Minibinder design against a Micromonospora core-binding domain

The surface covered by the binder consisted of two helices and adjoining loops in the core-binding (CB) domain-containing protein of Micromonospora sp. MH33. Alanines and larger hydrophobic residues lay there among glutamates and arginines. The binder was a 66-residue helical protein. All structures and outcomes described here were computed by a structure prediction model, and none was measured.

Target sequence: MGLAFLGVSYCRAGMGDLLERVASSREPLPDLEETRRKFRSGQSLTARITVGEWLDTWLAGRKIRLSTVNRYGRDIRLQLKPRIGEIRLDRLRVSHLTEMFNAIVERNIEIEEANALRRAVIEELKTLKGRERRRAARAAIAEMPPFRRTVGPTTRRHIRATLRAALNDAITQELITFNPAAMSSLTR

Starting binder sequence: MRRFSRREIRRAARRLRRARRRYARAARRHGPSSPAARPALIALFNLMLDLVEEGMDLREVFRLMQ

The predicted pose of the binder on its target:
């Protein structure tokens, strides 16, 4: 929870004011002056926009049903921003997306294994002999994560579709020239 | 509660990780709740309980297993 929130970019809030505060909080002096010069010269802040910042901006600009906004918001908050939100929008590649979906599937396996262990301990406790072993089993259940849901195929398709839609709009806004979430390269 | 030597802790960690990996392999092949994966899962569970009975703190057992 904490590290994922730290990954949300402060540049999202902002035009020039936020970047000035972030730059001024960091010192080495030469880098600060260089940053201020680039900002004053009118170089676009959009050249540094992250995927997470774009996703937030994109969603805020949608004029669609609230239920659809909430669905997009969940995909962005739970899966997209924690995994690829810190990558610069103009540096997002197909390989980043492939790695993200592989990580989601790998976490599903970890969740299923943890759920199976918890279930097995609960079942074994019913017939387990010995005061000490029963106490240890109950303690193990208390230390185990609760049962968790996996991210199934339908949800993964929705995440892919949300990302594709946002990146298509990024092309329309001329922030990128290629949508790495386009089409069949992500069907695996 | 017993104190475990560093050598004993390393041995327990190797046993726990091996048992967990064996279960993970079976779970990937056949499914986490499949009959084929169940013997490895029960073996992992019994190893955990054996170590706790020998005096290892349960939180340490979970830490070593990862």
């Amino acid at each position: 929870m904490g590290l994922a929130f730290l990954g949300v970019s402060y540049c999202r809030a902002g035009m020039g004011d936020l970047l000035e505060r972030v730059a001024s909080s960091r010192e080495p002096l030469p880098d600060l002056e260089e940053t201020r010069r680039k900002f004053r010269s009118g170089q676009s802040l959009t050249a540094r926009i992250t995927v997470g910042e774009w996703l937030d901006t994109w969603l805020a600009g949608r004029k669609i049903r609230l239920s659809t906004v909430n669905r997009y918001g969940r995909d962005i908050r739970l899966q997209l921003k924690p995994r690829i939100g810190e990558i610069r929008l103009d540096r997002l590649r197909v390989s980043h997306l492939t790695e993200m979906f592989n990580a989601i599937v790998e976490r599903n396996i970890e969740i299923e294994e943890a759920n199976a262990l918890r279930r097995a301990v609960i079942e074994e406790l019913k017939t387990l002999k010995g005061r000490e072993r029963r106490r240890a089993a109950r303690a193990a259940i208390a230390e185990m994560p609760p049962f968790r849901r996996t991210v199934g195929p339908t949800t993964r398709r929705h995440i892919r579709a949300t990302l594709r839609a946002a990146l298509n709009d990024a092309i329309t806004q001329e922030l990128i020239t290629f949508n790495p979430a386009a089409m069949s390269s992500l069907t695996r | 509660m017993r104190r475990f030597s560093r050598r004993e802790i390393r041995r327990a960690a190797r046993r726990l990780r091996r048992a967990r990996r064996r279960y993970a392999r079976a779970a990937r092949r056949h499914g986490p709740s499949s009959p084929a994966a169940r013997p490895a899962l029960i073996a992992l569970f019994n190893l955990m309980l054996d170590l706790v009975e020998e005096g290892m703190d349960l939180r340490e057992v979970f830490r070593l297993m990862q």

Each round tested one substitution in the baseline, the best design up to that point.

The first round tested Asp50Ser in the binder's second helix, where the aspartate formed a salt bridge with target Arg133. The change was predicted to be deleterious. The model could not place the variant with confidence, probably because a neutral serine could not replace the charge pairing.

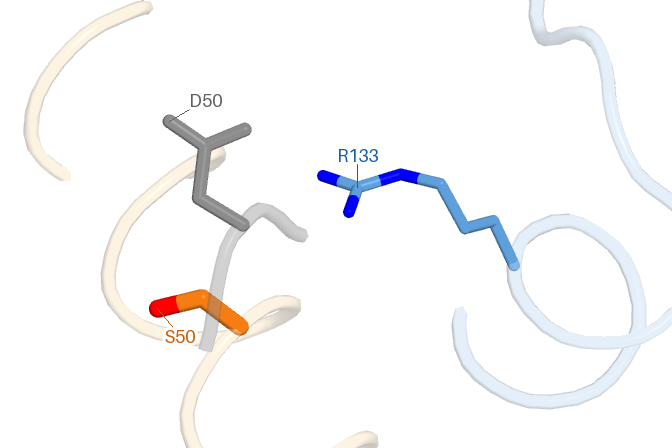
Asp50Ser beside target Arg133, with the old side chain in gray, the new one in orange and target residues in blue. These views use one predicted model apiece and draw its polar contacts as dashes; some don't hold up in repeat predictions, and the text doesn't count them.

Phe45Asn, in the same helix, replaced a ring that rested on target Val121 and Glu124. Computed binding went down sharply, and no reliable pose emerged. A small polar amide was presumably a poor partner for the valine.

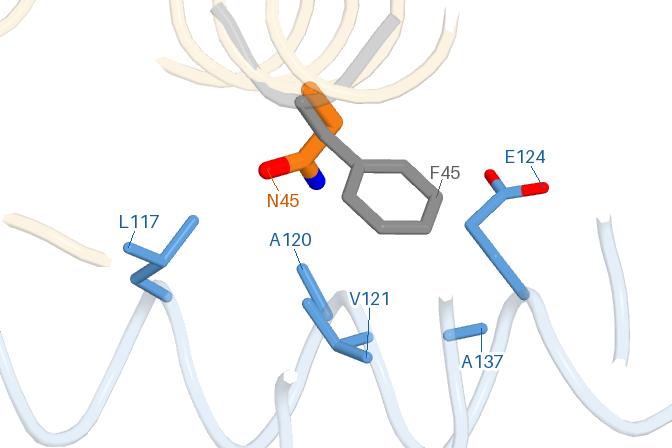
Phe45Asn with target Leu117, Val121 and Glu124.

One turn along, Leu49Glu changed a leucine that lay against target Leu128, Arg133 and Ala136. The calculation strongly disfavored it and gave no dependable arrangement. Although Arg133 offered an opposite charge, the cost of burying a carboxylate among nonpolar groups probably dominated.

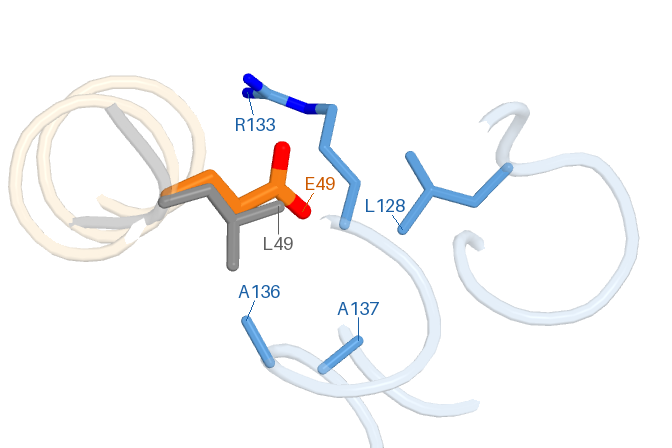
Leu49Glu with target Leu128, Arg133 and Ala136.

In the binder's third helix, Leu58Glu altered a residue touching target Ala139, Ala140 and Glu143. By the model, this variant was less likely to bind, and its position was uncertain. The new acid would have faced two methyl groups and a like charge.

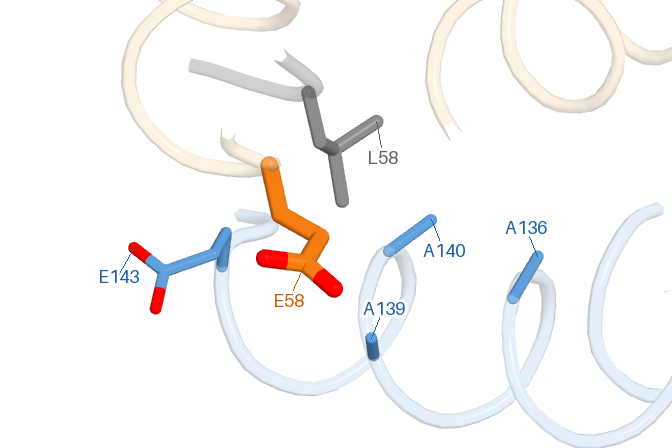
Leu58Glu with target Ala139, Ala140 and Glu143.

Next door, Arg59Phe replaced an arginine that both leaned on target Glu143 and formed a salt bridge with it. This was predicted to destabilize the complex, and no pose was well supported. An aromatic ring likely suited the acidic neighbor less than a positive side chain did.

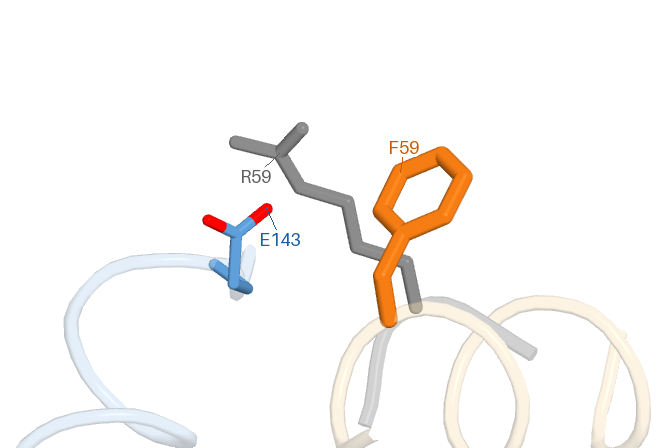
Arg59Phe beside target Glu143.

Pro32Ala lay in the loop between the binder's first two helices, where the proline touched target Glu112. It was predicted to be beneficial and entered the baseline. Alanine touched the same glutamate, so the contacts did not explain the gain. A less constrained loop may have settled more easily.

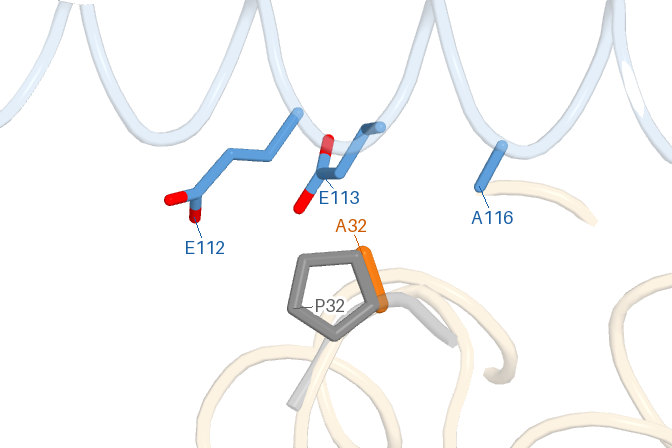
Pro32Ala with target Glu112, Glu113 and Ala116.

Phe45Tyr added a hydroxyl to the binder ring that sat on target Val121 and Glu124. It was predicted to be strongly deleterious, leaving the model without a settled pose. The site may have had neither room nor a suitable hydrogen-bond partner for the hydroxyl.

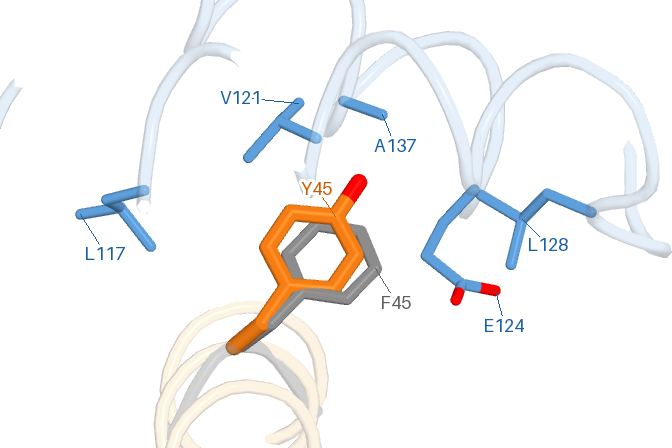
Phe45Tyr with target Val121, Glu124 and Leu128.

Phe62Ser removed a third-helix ring that contacted target Glu143 and Met144. The substitution was predicted to be neutral and was not kept. Serine only grazed Glu143, and the binder shifted. Its Tyr23 moved from target Glu113 to Leu117, its Arg28 left Glu106 and Ile109 to pair with Glu113, and its Phe45 reached Leu128. These new contacts may have offset the missing ring.

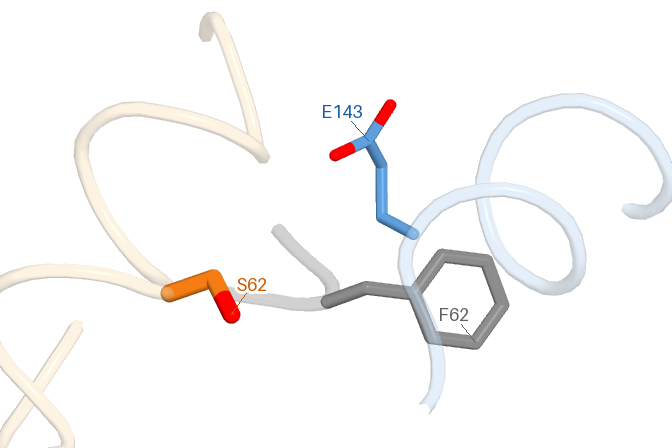
Phe62Ser beside target Glu143.

Leu58Asp changed the binder leucine that, in this baseline, covered target Ala139 and Ala140. Computed binding fell steeply, with no trustworthy placement. As with glutamate, a charge on the alanine patch was the probable cause, and the shorter aspartate offered even less nonpolar surface.

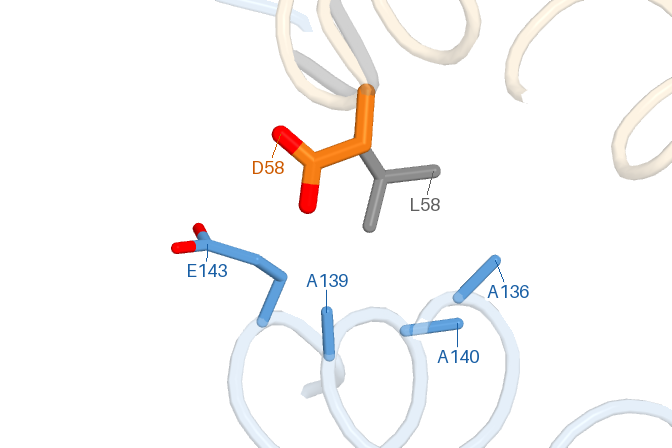
Leu58Asp with target Ala139, Ala140 and Glu143.

Leu49Tyr put an aromatic residue where the binder's leucine met target Arg133 and Ala136. The variant was far less likely to bind, by the model, and its docking was unresolved. Tyrosine was perhaps too bulky or too polar for the space.

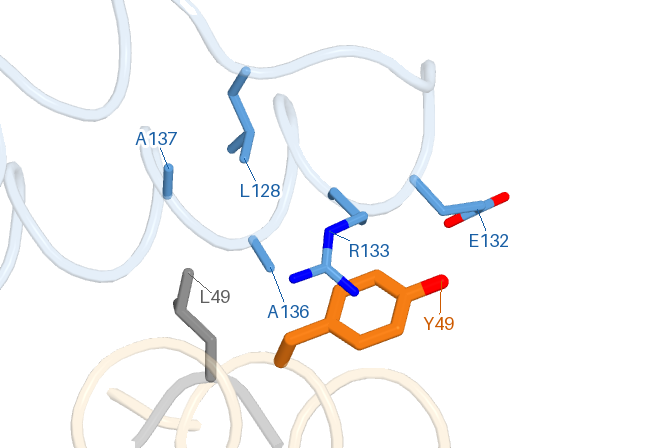
Leu49Tyr with target Leu128, Arg133 and Ala136.

Leu58Met again replaced the leucine over target Ala139 and Ala140. The calculation strongly favored it, and it joined Ala32 in the baseline. Methionine covered both alanines and extended to Glu143. Binder Phe45 gained contact with target Ala137 and binder Phe62 with Ala140, although Arg59 lost its salt bridge to Glu143. A flexible nonpolar chain probably fitted the shallow patch better and let neighboring residues settle closer.

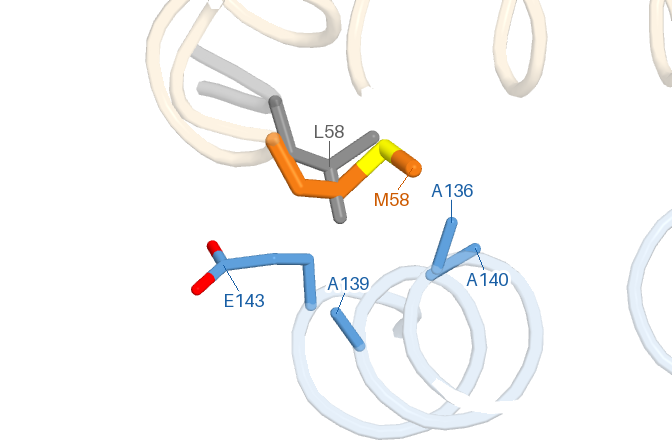
Leu58Met with target Ala136, Ala139, Ala140 and Glu143.

Phe62Arg exchanged the binder ring, now against target Ala140, Glu143 and Met144, for a positive side chain. It was predicted to destabilize the complex. Arginine hydrogen-bonded to the Glu143 backbone and touched Glu143 and Pro145. Binder Leu44 and Met48 gained target Leu117, and binder Glu53 bonded to the Arg133 backbone, but Ile42 lost target Glu124 and Phe45 lost Ala137. Since serine had been tolerated in an earlier baseline, the cause may have been arginine's length or charge more than the absence of the ring.

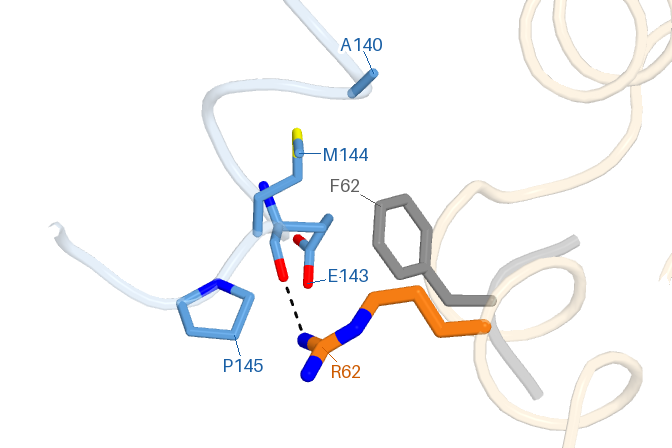
Phe62Arg with target Ala140, Glu143, Met144 and Pro145.

Glu53Val, in the binder's second helix, replaced a glutamate that lay along target Arg133 and paired with its charge. Computed binding was essentially unchanged, and the baseline kept glutamate. Valine touched target Glu132 and Arg133, so packing may have made up for the lost salt bridge.

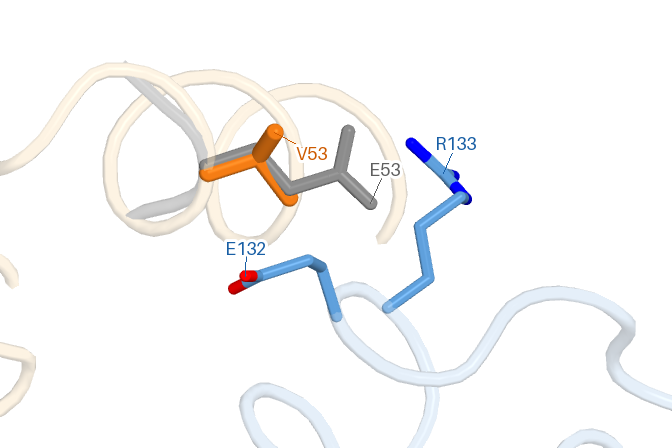
Glu53Val with target Glu132 and Arg133.

Ala32Pro restored the original loop residue where the binder's alanine touched target Glu112. The reversal was predicted to be deleterious, even though proline contacted both Glu112 and Glu113. This agreed with the earlier comparison and again suggested an effect of loop conformation.

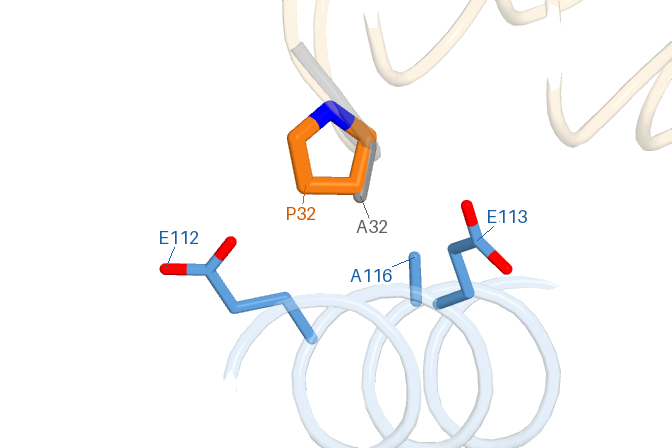
Ala32Pro with target Glu112, Glu113 and Ala116.

Phe45Val shrank the binder side chain that now spanned target Val121, Glu124 and Ala137. It was predicted to stabilize the complex and was carried forward. Valine touched only Val121. Binder Leu44 and Met48 came onto target Leu117 and binder Glu53 bonded to the Arg133 backbone, while Arg38 and Ile42 lost their contacts with target Glu124. A compact nonpolar residue may have let the helix seat better, though the same added contacts had not been enough in Phe62Arg.

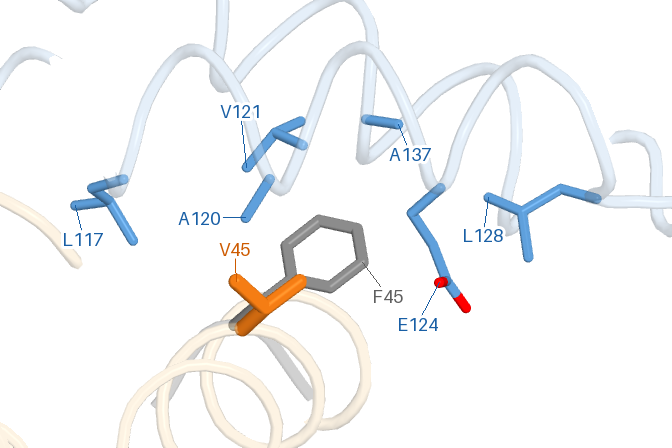
Phe45Val with target Leu117, Val121, Glu124 and Ala137.

Leu49Ala trimmed the binder leucine lying on target Arg133, Ala136 and Ala137. Computed binding dropped markedly. Alanine made no lasting contact with the target, and the hydrogen bonds from binder Asn46 and Glu53 to Arg133 disappeared. Together with the glutamate and tyrosine results, this suggested that the site needed a medium-sized hydrophobic residue, which also supported the polar contacts around it.

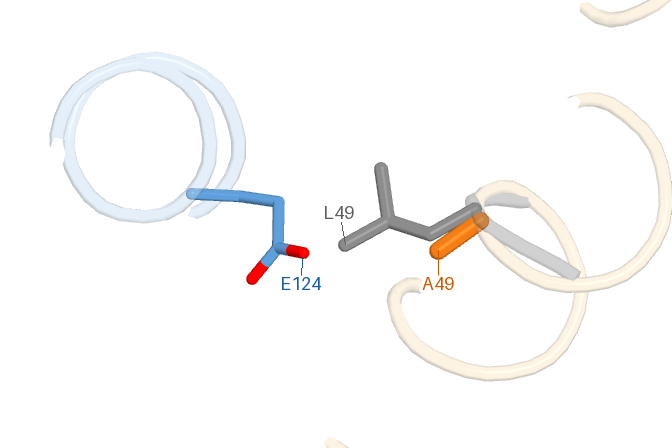
Leu49Ala, with target Glu124 drawn.

Val45Asn replaced the binder valine on target Val121 with a polar residue of similar size. The calculation strongly disfavored it. Asparagine only brushed target Leu117, Ala120, Val121 and Glu124. Binder Asn46 lost its backbone hydrogen bond with target Arg133, and binder Phe62 came off Ala140. Small size alone was evidently insufficient, and valine's nonpolar character probably mattered.

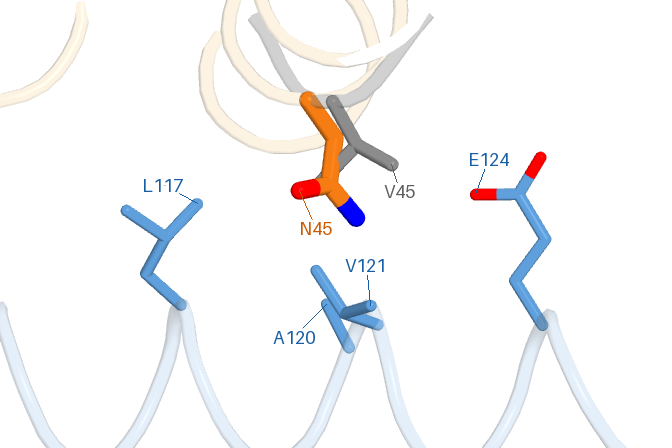
Val45Asn with target Leu117, Ala120, Val121 and Glu124.

The best design overall was Pro32Ala + Phe45Val + Leu58Met. By the model, it was far more likely to bind than the starting design, and its interface was predicted with confidence.

Final binder sequence: MRRFSRREIRRAARRLRRARRRYARAARRHGASSPAARPALIALVNLMLDLVEEGMDMREVFRLMQ

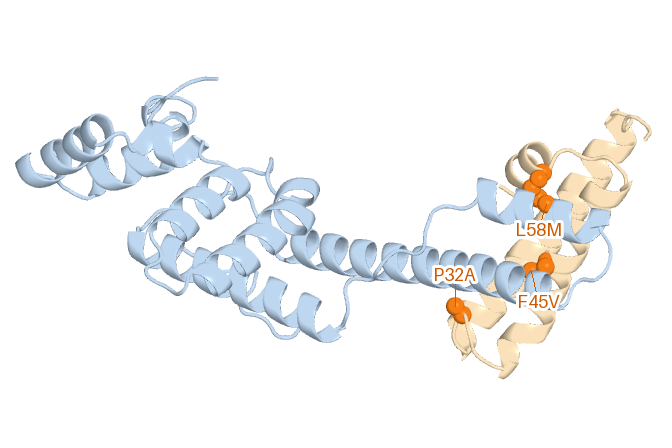
The final complex, with the target in pale blue, the binder in pale orange and the side chains that differ from the start as orange spheres.

For this target, the predictions favored a well-fitted nonpolar core centered on binder positions 45, 49 and 58. They preferred a compact valine at 45 against target Val121, leucine at 49 against Arg133, Ala136 and Ala137, and a flexible methionine at 58 over Ala139 and Ala140. Binder Leu41, Leu44 and Met48 extended this core over target Leu117, although they were never varied.

Around the core, the model preferred Asp50 paired with target Arg133, Arg59 beside target Glu143, and alanine over proline at loop position 32. Binder positions 53 and 62 were more forgiving, accepting valine and serine respectively without a predicted gain. The choices to avoid, by these predictions, were acids at 49 or 58, asparagine or tyrosine at 45, a much smaller or larger residue at 49, and arginine at 62.